The starting design was a 125-residue nanobody against PurS, a subunit of phosphoribosylformylglycinamidine synthase from Prochlorococcus. Every structure and every verdict on binding here was computed, not measured.

Target: MDQFEVKVFIRLRPSVLDPAGEAIKSASSKLGVEGIKSLRIGKMIEVKIEGNKEGDIKEKIDILCDRLFANTVIEDFEYSIKKL

Starting nanobody: DVQLVESGGGLVQPGGSLRLSCAASGRTVSDMTMGWFRQAPGKAREFVVAISRFGNIYDAVSLEGRFTISRDNAKNTVYLQINSLRPEDTAVYYCASIEPRYGYGVDDEDEYNYWGQGTLVTVSS

This is the structural model for those sequences.
Amino acid sequence: MDQFEVKVFIRLRPSVLDPAGEAIKSASSKLGVEGIKSLRIGKMIEVKIEGNKEGDIKEKIDILCDRLFANTVIEDFEYSIKKL
Amino acid sequence: DVQLVESGGGLVQPGGSLRLSCAASGRTVSDMTMGWFRQAPGKAREFVVAISRFGNIYDAVSLEGRFTISRDNAKNTVYLQINSLRPEDTAVYYCASIEPRYGYGVDDEDEYNYWGQGTLVTVSS
Repeated sequence: MDQFEVKVFIRLRPSVLDPAGEAIKSASSKLGVEGIKSLRIGKMIEVKIEGNKEGDIKEKIDILCDRLFANTVIEDFEYSIKKL
Repeated sequence: DVQLVESGGGLVQPGGSLRLSCAASGRTVSDMTMGWFRQAPGKAREFVVAISRFGNIYDAVSLEGRFTISRDNAKNTVYLQINSLRPEDTAVYYCASIEPRYGYGVDDEDEYNYWGQGTLVTVSS
């Protein structure tokens, strides 16, 4: 079995409102930081996983991204798989 | 639909540098994940580097950071800068792109919808 590291990046699509990002932007203004035009939050998930080949890992990561990591109705994801 | 044309390949000396270009038409390069792959004689095509529409850069660990991708949105072109060239870097280099969708692995060639014809890089031994 080989070890793999997967980095998954997840972001709301640009057309989707980000209430947490707006809350952070408001808090920034209260700290005296002005000039922020937009502020949006994303996720990065690091996964260490074992398997025989990268293709098997891809299948598992696709399932996790589609059903658990991201809400694919409003979010996009991308990832890379590196053998350790 | 989308067309990709590579240029800049040729013969180079070990330790040298080379910049490849990939001119895109049909879609803006910043709206797609853009990637570079290579295929050495007798070997499978392998991932080199990509820049996603999120702006994230992904590179193959085995290439030790010697390969740098960049975009010029005004020219609708991506570049591959290859430094510290070695004879094992001899390959046909392909530009490729992923049509936007909600999710994909950027280092998997099966995710890429459009491919250029390739440009040959030869590093003298």

Numbering runs sequentially along each chain, with no antibody scheme. The nanobody's CDR3 loop lay along a target strand, where its Tyr102, Tyr104 and Val106 made backbone hydrogen bonds with target Phe77 and Tyr79. From CDR2, Ser52, Asn56 and Tyr58 hydrogen-bonded to target Glu78, and Arg53 formed a salt bridge with target Asp76. Binder Asp108 and Glu111 paired with Lys58 on a target helix. This design was the first lead, and each variant was built on the current lead and compared with it.

## Variant 1: S52R

S52R, in CDR2, was predicted to be strongly deleterious. Serine had hydrogen-bonded to target Glu78, and with arginine the nanobody could not be placed reliably. The charge suits a glutamate, so the trouble was probably size.

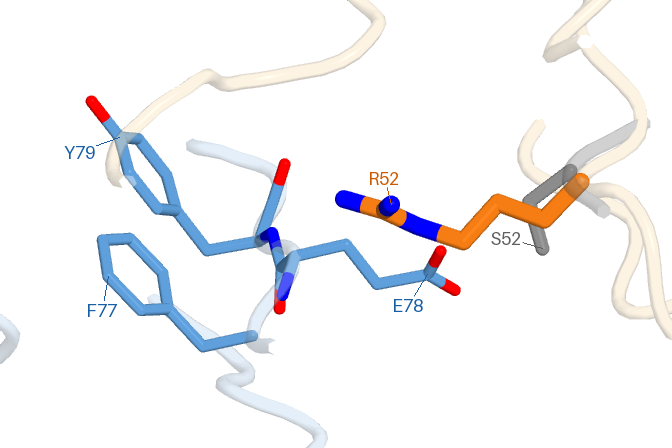
S52R overlaid on the earlier pose, with the old side chain gray, the new one orange, and target Phe77, Glu78 and Tyr79 blue. In every panel, a dashed line is a polar contact in that particular model; some don't hold up in repeat predictions, and the text doesn't count them.

## Variant 2: Y104K

With Y104K in CDR3, computed binding fell sharply. Tyr104 had paired its backbone with target Phe77 and Tyr79, and lysine gave no dependable complex. Lysine has the same backbone atoms, which suggests that the ring helped hold the loop in shape.

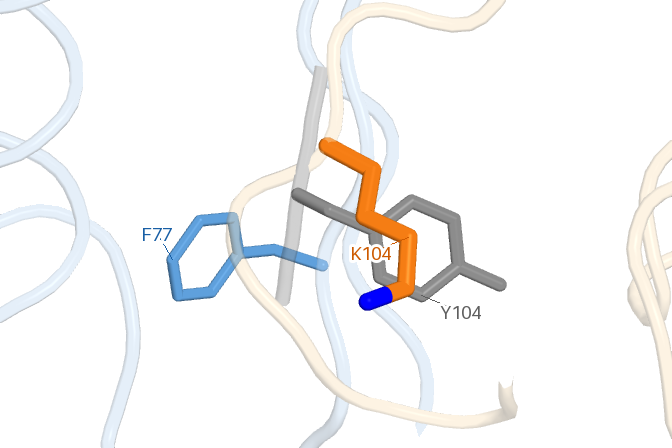
Y104K beside target Phe77.

## Variant 3: D107W

The CDR3 edit D107W was expected to reduce affinity greatly. Aspartate had rested on target Ser80 and hydrogen-bonded to the backbone of Ile81, though it sat near the like-charged target Glu54. Tryptophan removed the charge but left the binding mode uncertain, perhaps through sheer bulk.

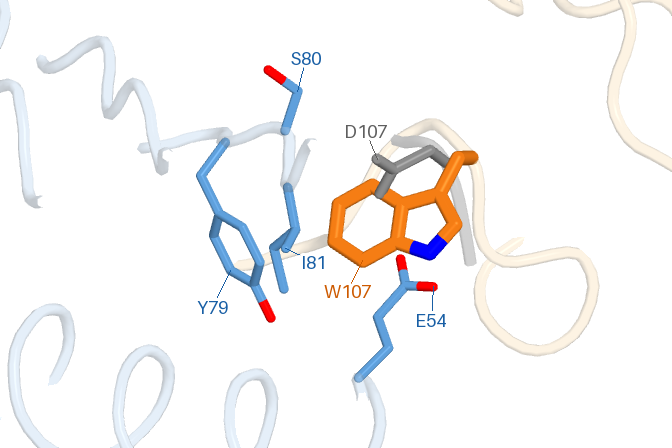
D107W with target Glu54, Tyr79, Ser80 and Ile81.

## Variant 4: N56L

N56L, in CDR2, was predicted to be neutral and was not kept. Leucine preserved the packing against target Phe9 but lost the hydrogen bond to Glu78. Binder Tyr104 gained a bond to that glutamate, which may have compensated.

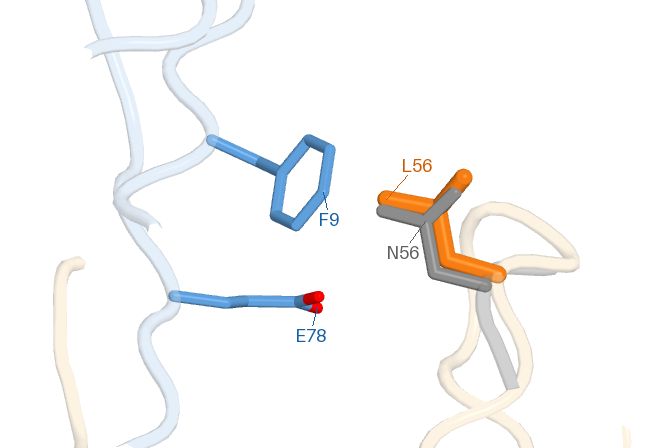
N56L beside target Phe9 and Glu78.

## Variant 5: D107Y

Predicted affinity was lower with D107Y. Aspartate's contacts with target Ser80 and Ile81 gave way to an unresolved interface. The penalty was milder than with tryptophan, consistent with a site that disfavors large rings.

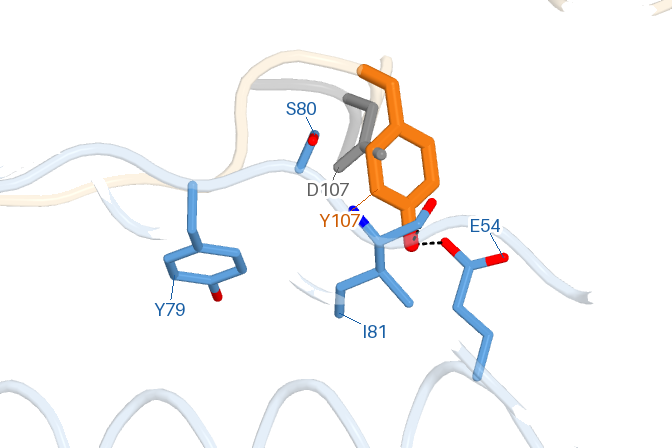
D107Y with target Glu54, Tyr79, Ser80 and Ile81.

## Variant 6: G105V

G105V, in CDR3, left computed binding about level. Glycine had only grazed target Tyr79, whereas valine packed against both Tyr79 and Lys58. There was evidently room for a side chain, but this packing brought no clear benefit, and the current lead stood.

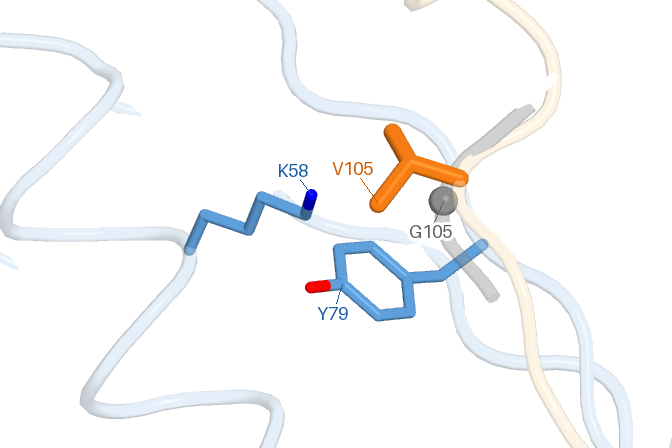
G105V beside target Lys58 and Tyr79.

## Variant 7: Y104R

Y104R made the nanobody far less likely to bind, by the model. No trustworthy arrangement replaced tyrosine's backbone pairing with target Phe77 and Tyr79. Like lysine, the flexible, charged arginine seemed a poor substitute for the ring.

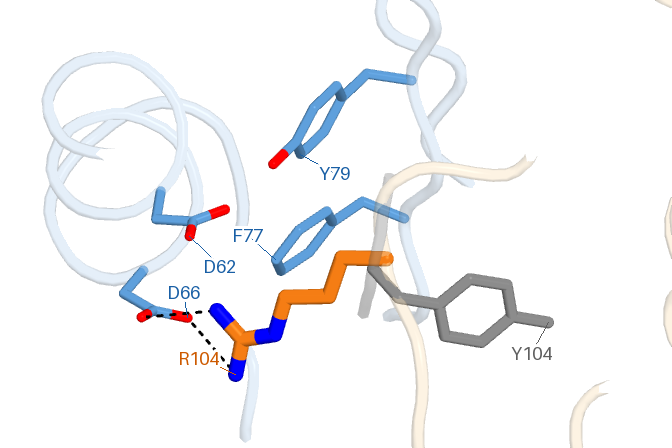
Y104R with target Asp62, Asp66, Phe77 and Tyr79.

## Variant 8: G103V

Predicted affinity was much lower with G103V in CDR3. Glycine had only brushed target Phe77, yet valine left the complex poorly defined. Lying between two strand-pairing residues, this position may need glycine's small size or its unusual backbone angles.

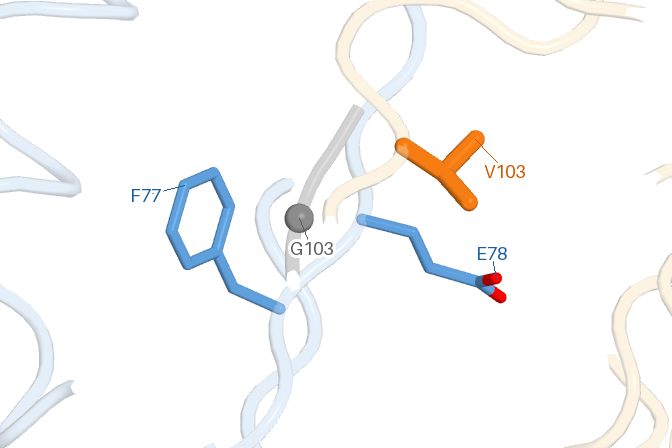
G103V beside target Phe77 and Glu78.

## Variant 9: Y58R

Y58R, in CDR2, was expected to weaken binding severely. Tyrosine had packed against target Phe9, Glu78 and Ser80 while hydrogen-bonding to Glu78. Arginine yielded no reliable placement, possibly because its charge could not make up for the lost aromatic surface.

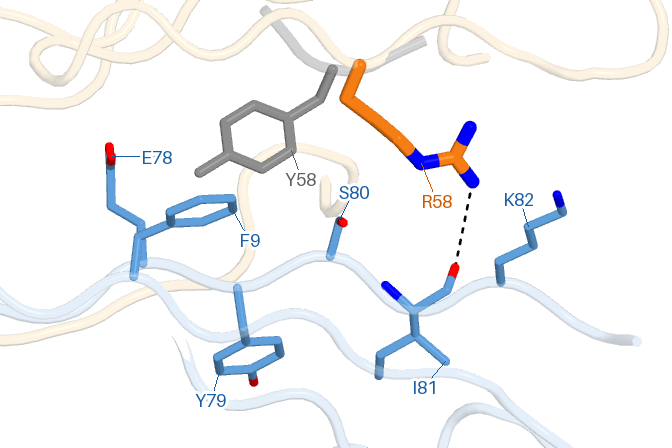
Y58R among target residues including Phe9, Glu78, Ser80 and Lys82.

## Variant 10: S52H

Computed binding dropped steeply with S52H. Histidine could in principle replace serine's hydrogen bond to target Glu78, but no convincing complex emerged. As with arginine, crowding is the likely explanation.

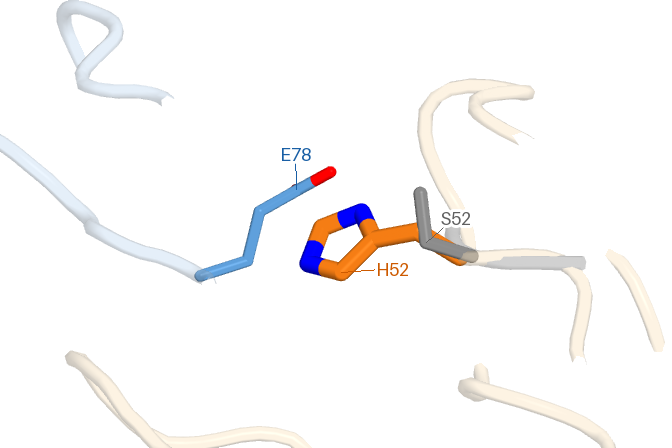
S52H beside target Glu78.

## Variant 11: V106Y

V106Y, in CDR3, was predicted to be highly deleterious. Valine had paired its backbone with target Tyr79, and with tyrosine the nanobody's position became doubtful. A large ring may not fit where the two chains run so close.

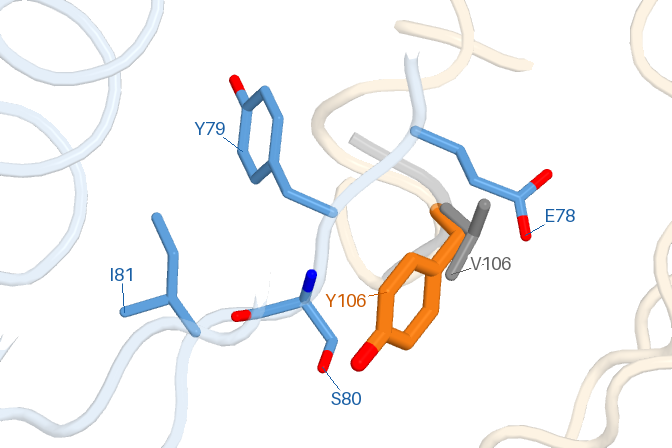
V106Y overlaid on the earlier pose, with target Glu78, Tyr79, Ser80 and Ile81.

## Variant 12: F54L

Predicted affinity was essentially unchanged by F54L in CDR2, and the edit was dropped. Phenylalanine had touched target Arg11, Asp76 and Glu78, with a backbone hydrogen bond to Arg11. Leucine kept only the Arg11 packing, and binder Tyr102 lost its bond to target Asp66. The contacts do not explain why these losses were tolerated.

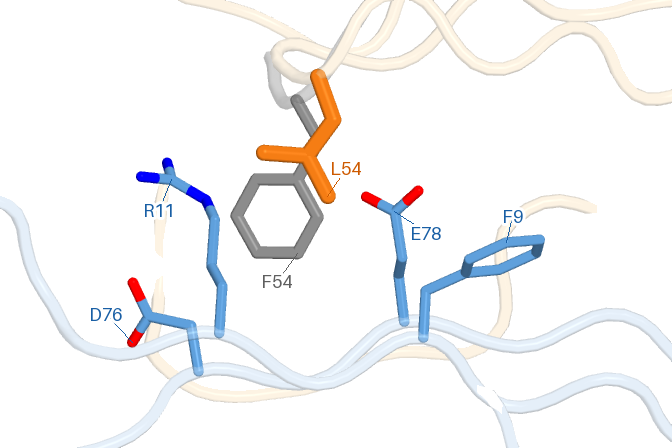
F54L with target Phe9, Arg11, Asp76 and Glu78.

## Variant 13: Y58T

The model rated Y58T less likely to bind and could not settle its placement. Threonine retains a hydroxyl, but it is probably too short to reach target Glu78 or cover Phe9 and Ser80 as tyrosine had.

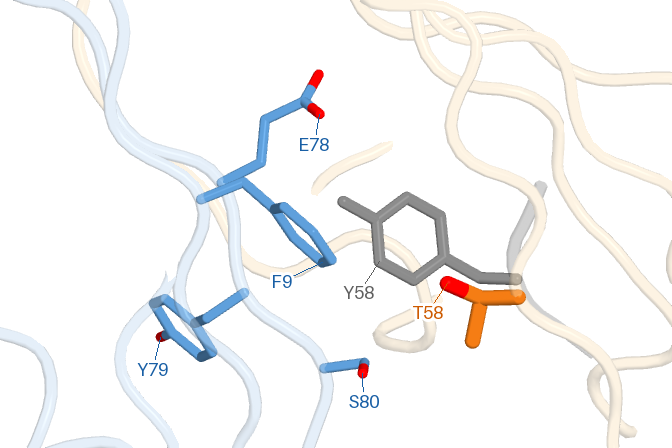
Y58T with target Phe9, Glu78, Tyr79 and Ser80.

## Variant 14: D107S

D107S came out neutral in the prediction and was not carried forward. Serine kept the hydrogen bond to the backbone of target Ile81, while losing both the packing against Ser80 and the like-charge encounter with Glu54. Given the results with rings, a small polar side chain seemed to matter more than charge.

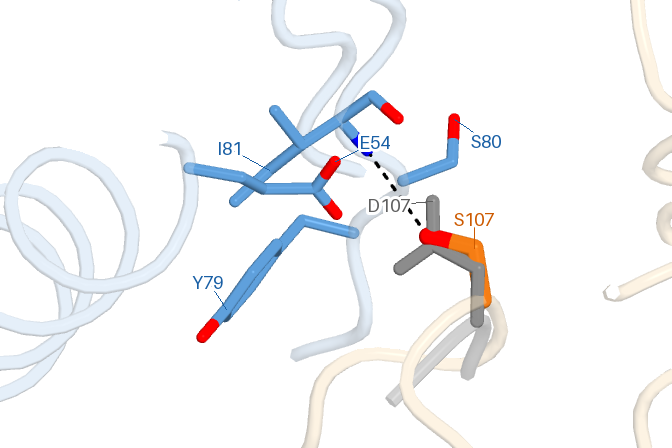
D107S with target Glu54, Tyr79, Ser80 and Ile81.

## Variant 15: V106R

V106R was expected to cause a large loss of affinity. Valine's backbone pairing with target Tyr79 gave way to an uncertain complex. Together with the tyrosine result, this suggested a need for a compact side chain.

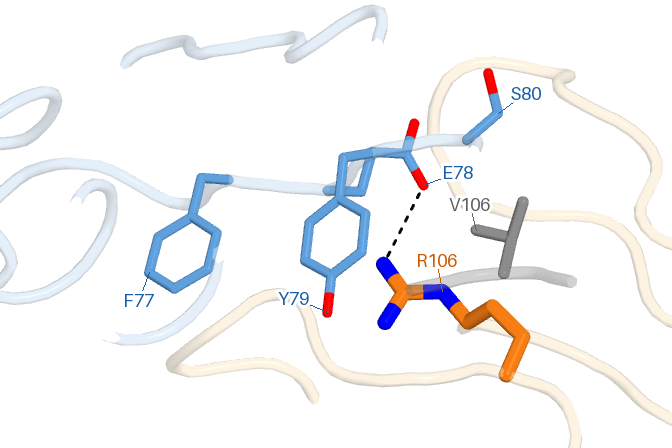
V106R with target Phe77, Glu78, Tyr79 and Ser80.

## Variant 16: Y58E

Computed binding went down with Y58E, and no clear binding mode remained. Glutamate would bring a negative charge toward target Glu78, tyrosine's former partner. However, positive and neutral replacements had also fared poorly, so the missing ring is the likelier common cause.

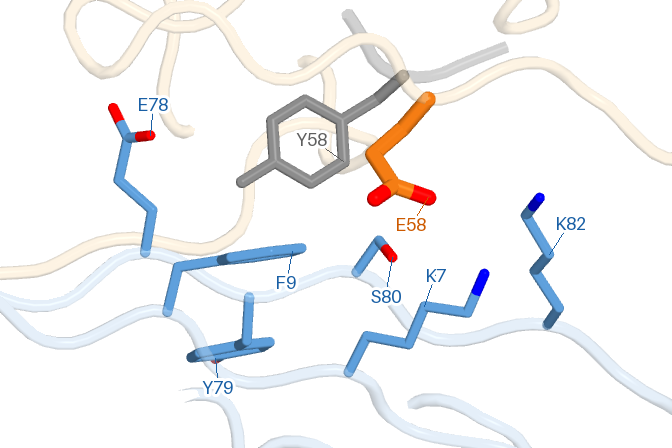
Y58E among target residues including Lys7, Phe9, Glu78 and Lys82.

## Variant 17: G105R

G105R was predicted to be strongly beneficial, and this variant became the current lead. Where glycine had scarcely met target Tyr79, arginine packed against Lys58, Tyr79 and Ile81 and formed a salt bridge with Glu54. Binder Asp107 also no longer sat close to that glutamate.

Valine had likewise eased that repulsion and touched target Lys58 and Tyr79, with no predicted gain. The salt bridge and the longer reach to Ile81 therefore probably made the difference.

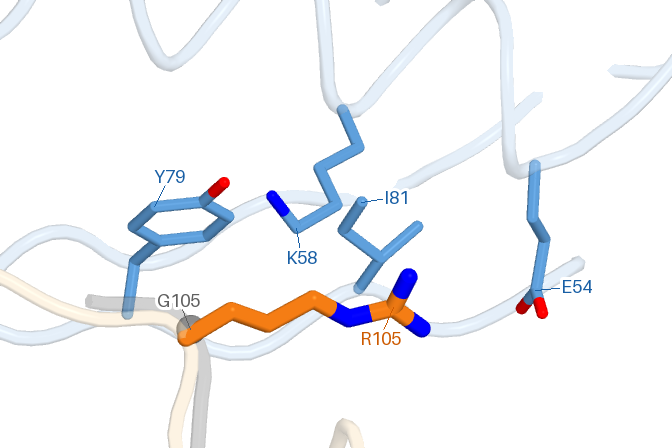
G105R with target Glu54, Lys58, Tyr79 and Ile81.

## Variant 18: M32H

Predicted affinity was higher with M32H in CDR1, which joined G105R in the current lead. Neither methionine nor histidine made a persistent target contact. Binder Phe54 gained packing against target Phe77, so the effect may have been indirect, but the contacts offer no firm explanation.

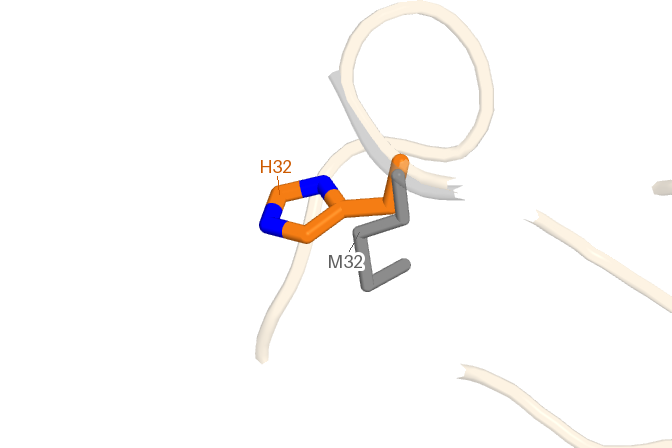
M32H, with no target residue near enough to be drawn.

## Variant 19: P100Y

P100Y, in CDR3, was expected to enhance affinity and was kept. Proline had made no lasting contact, while tyrosine hydrogen-bonded to target Arg13 and Asp76 and packed against Asp76. Its ring probably supplied the reach to deliver a hydroxyl, which can both donate and accept hydrogen bonds, to this charged pair.

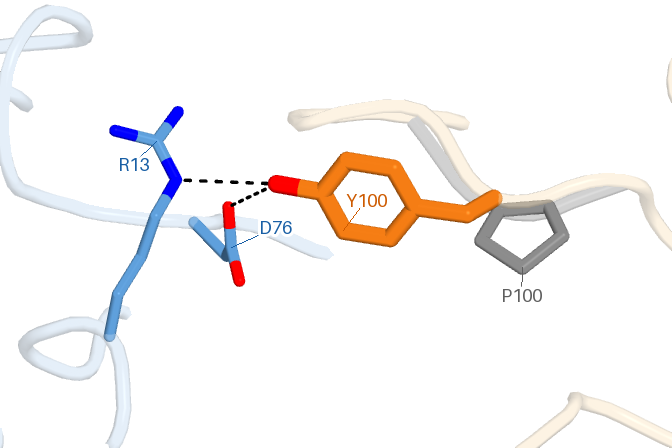
P100Y beside target Arg13 and Asp76.

## The final design and its lessons

The best design overall was M32H/P100Y/G105R, with a confidently modelled interface and far higher predicted affinity than the start.

Final nanobody: DVQLVESGGGLVQPGGSLRLSCAASGRTVSDHTMGWFRQAPGKAREFVVAISRFGNIYDAVSLEGRFTISRDNAKNTVYLQINSLRPEDTAVYYCASIEYRYGYRVDDEDEYNYWGQGTLVTVSS

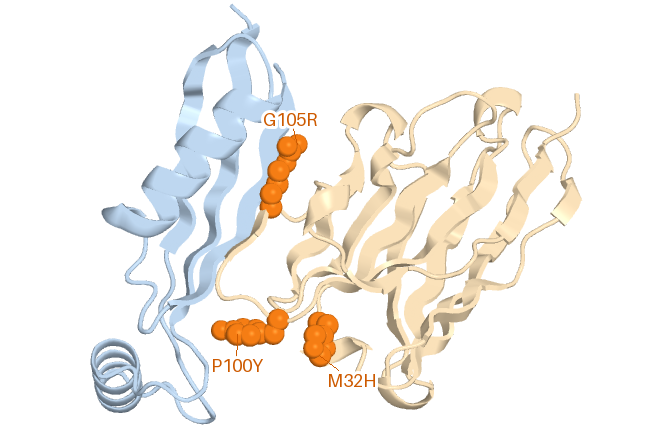
The final complex, with the target pale blue, the binder pale orange, and the side chains changed by M32H/P100Y/G105R as orange spheres.

The predictions favor a binder that pairs its backbone with target Phe77 and Tyr79 through Tyr102, Tyr104 and a compact Val106, with glycine retained at 103. Around target Glu78, they favor a small hydrogen-bond donor at binder position 52 and tyrosine at 58. Binder positions 54 and 56 tolerate leucine, and 107 suits a small polar residue able to bond to the backbone of target Ile81.

The predicted gains came from binder positions that had made little or no contact: a long, positive side chain at 105 reaching target Glu54, a tyrosine at 100 reaching target Arg13 and Asp76, and, for less clear reasons, histidine at 32. The predictions argue against bulk at binder positions 52, 103, 106 and 107, and against trading the rings at 58 and 104 for charged side chains, or the ring at 58 for a short polar one.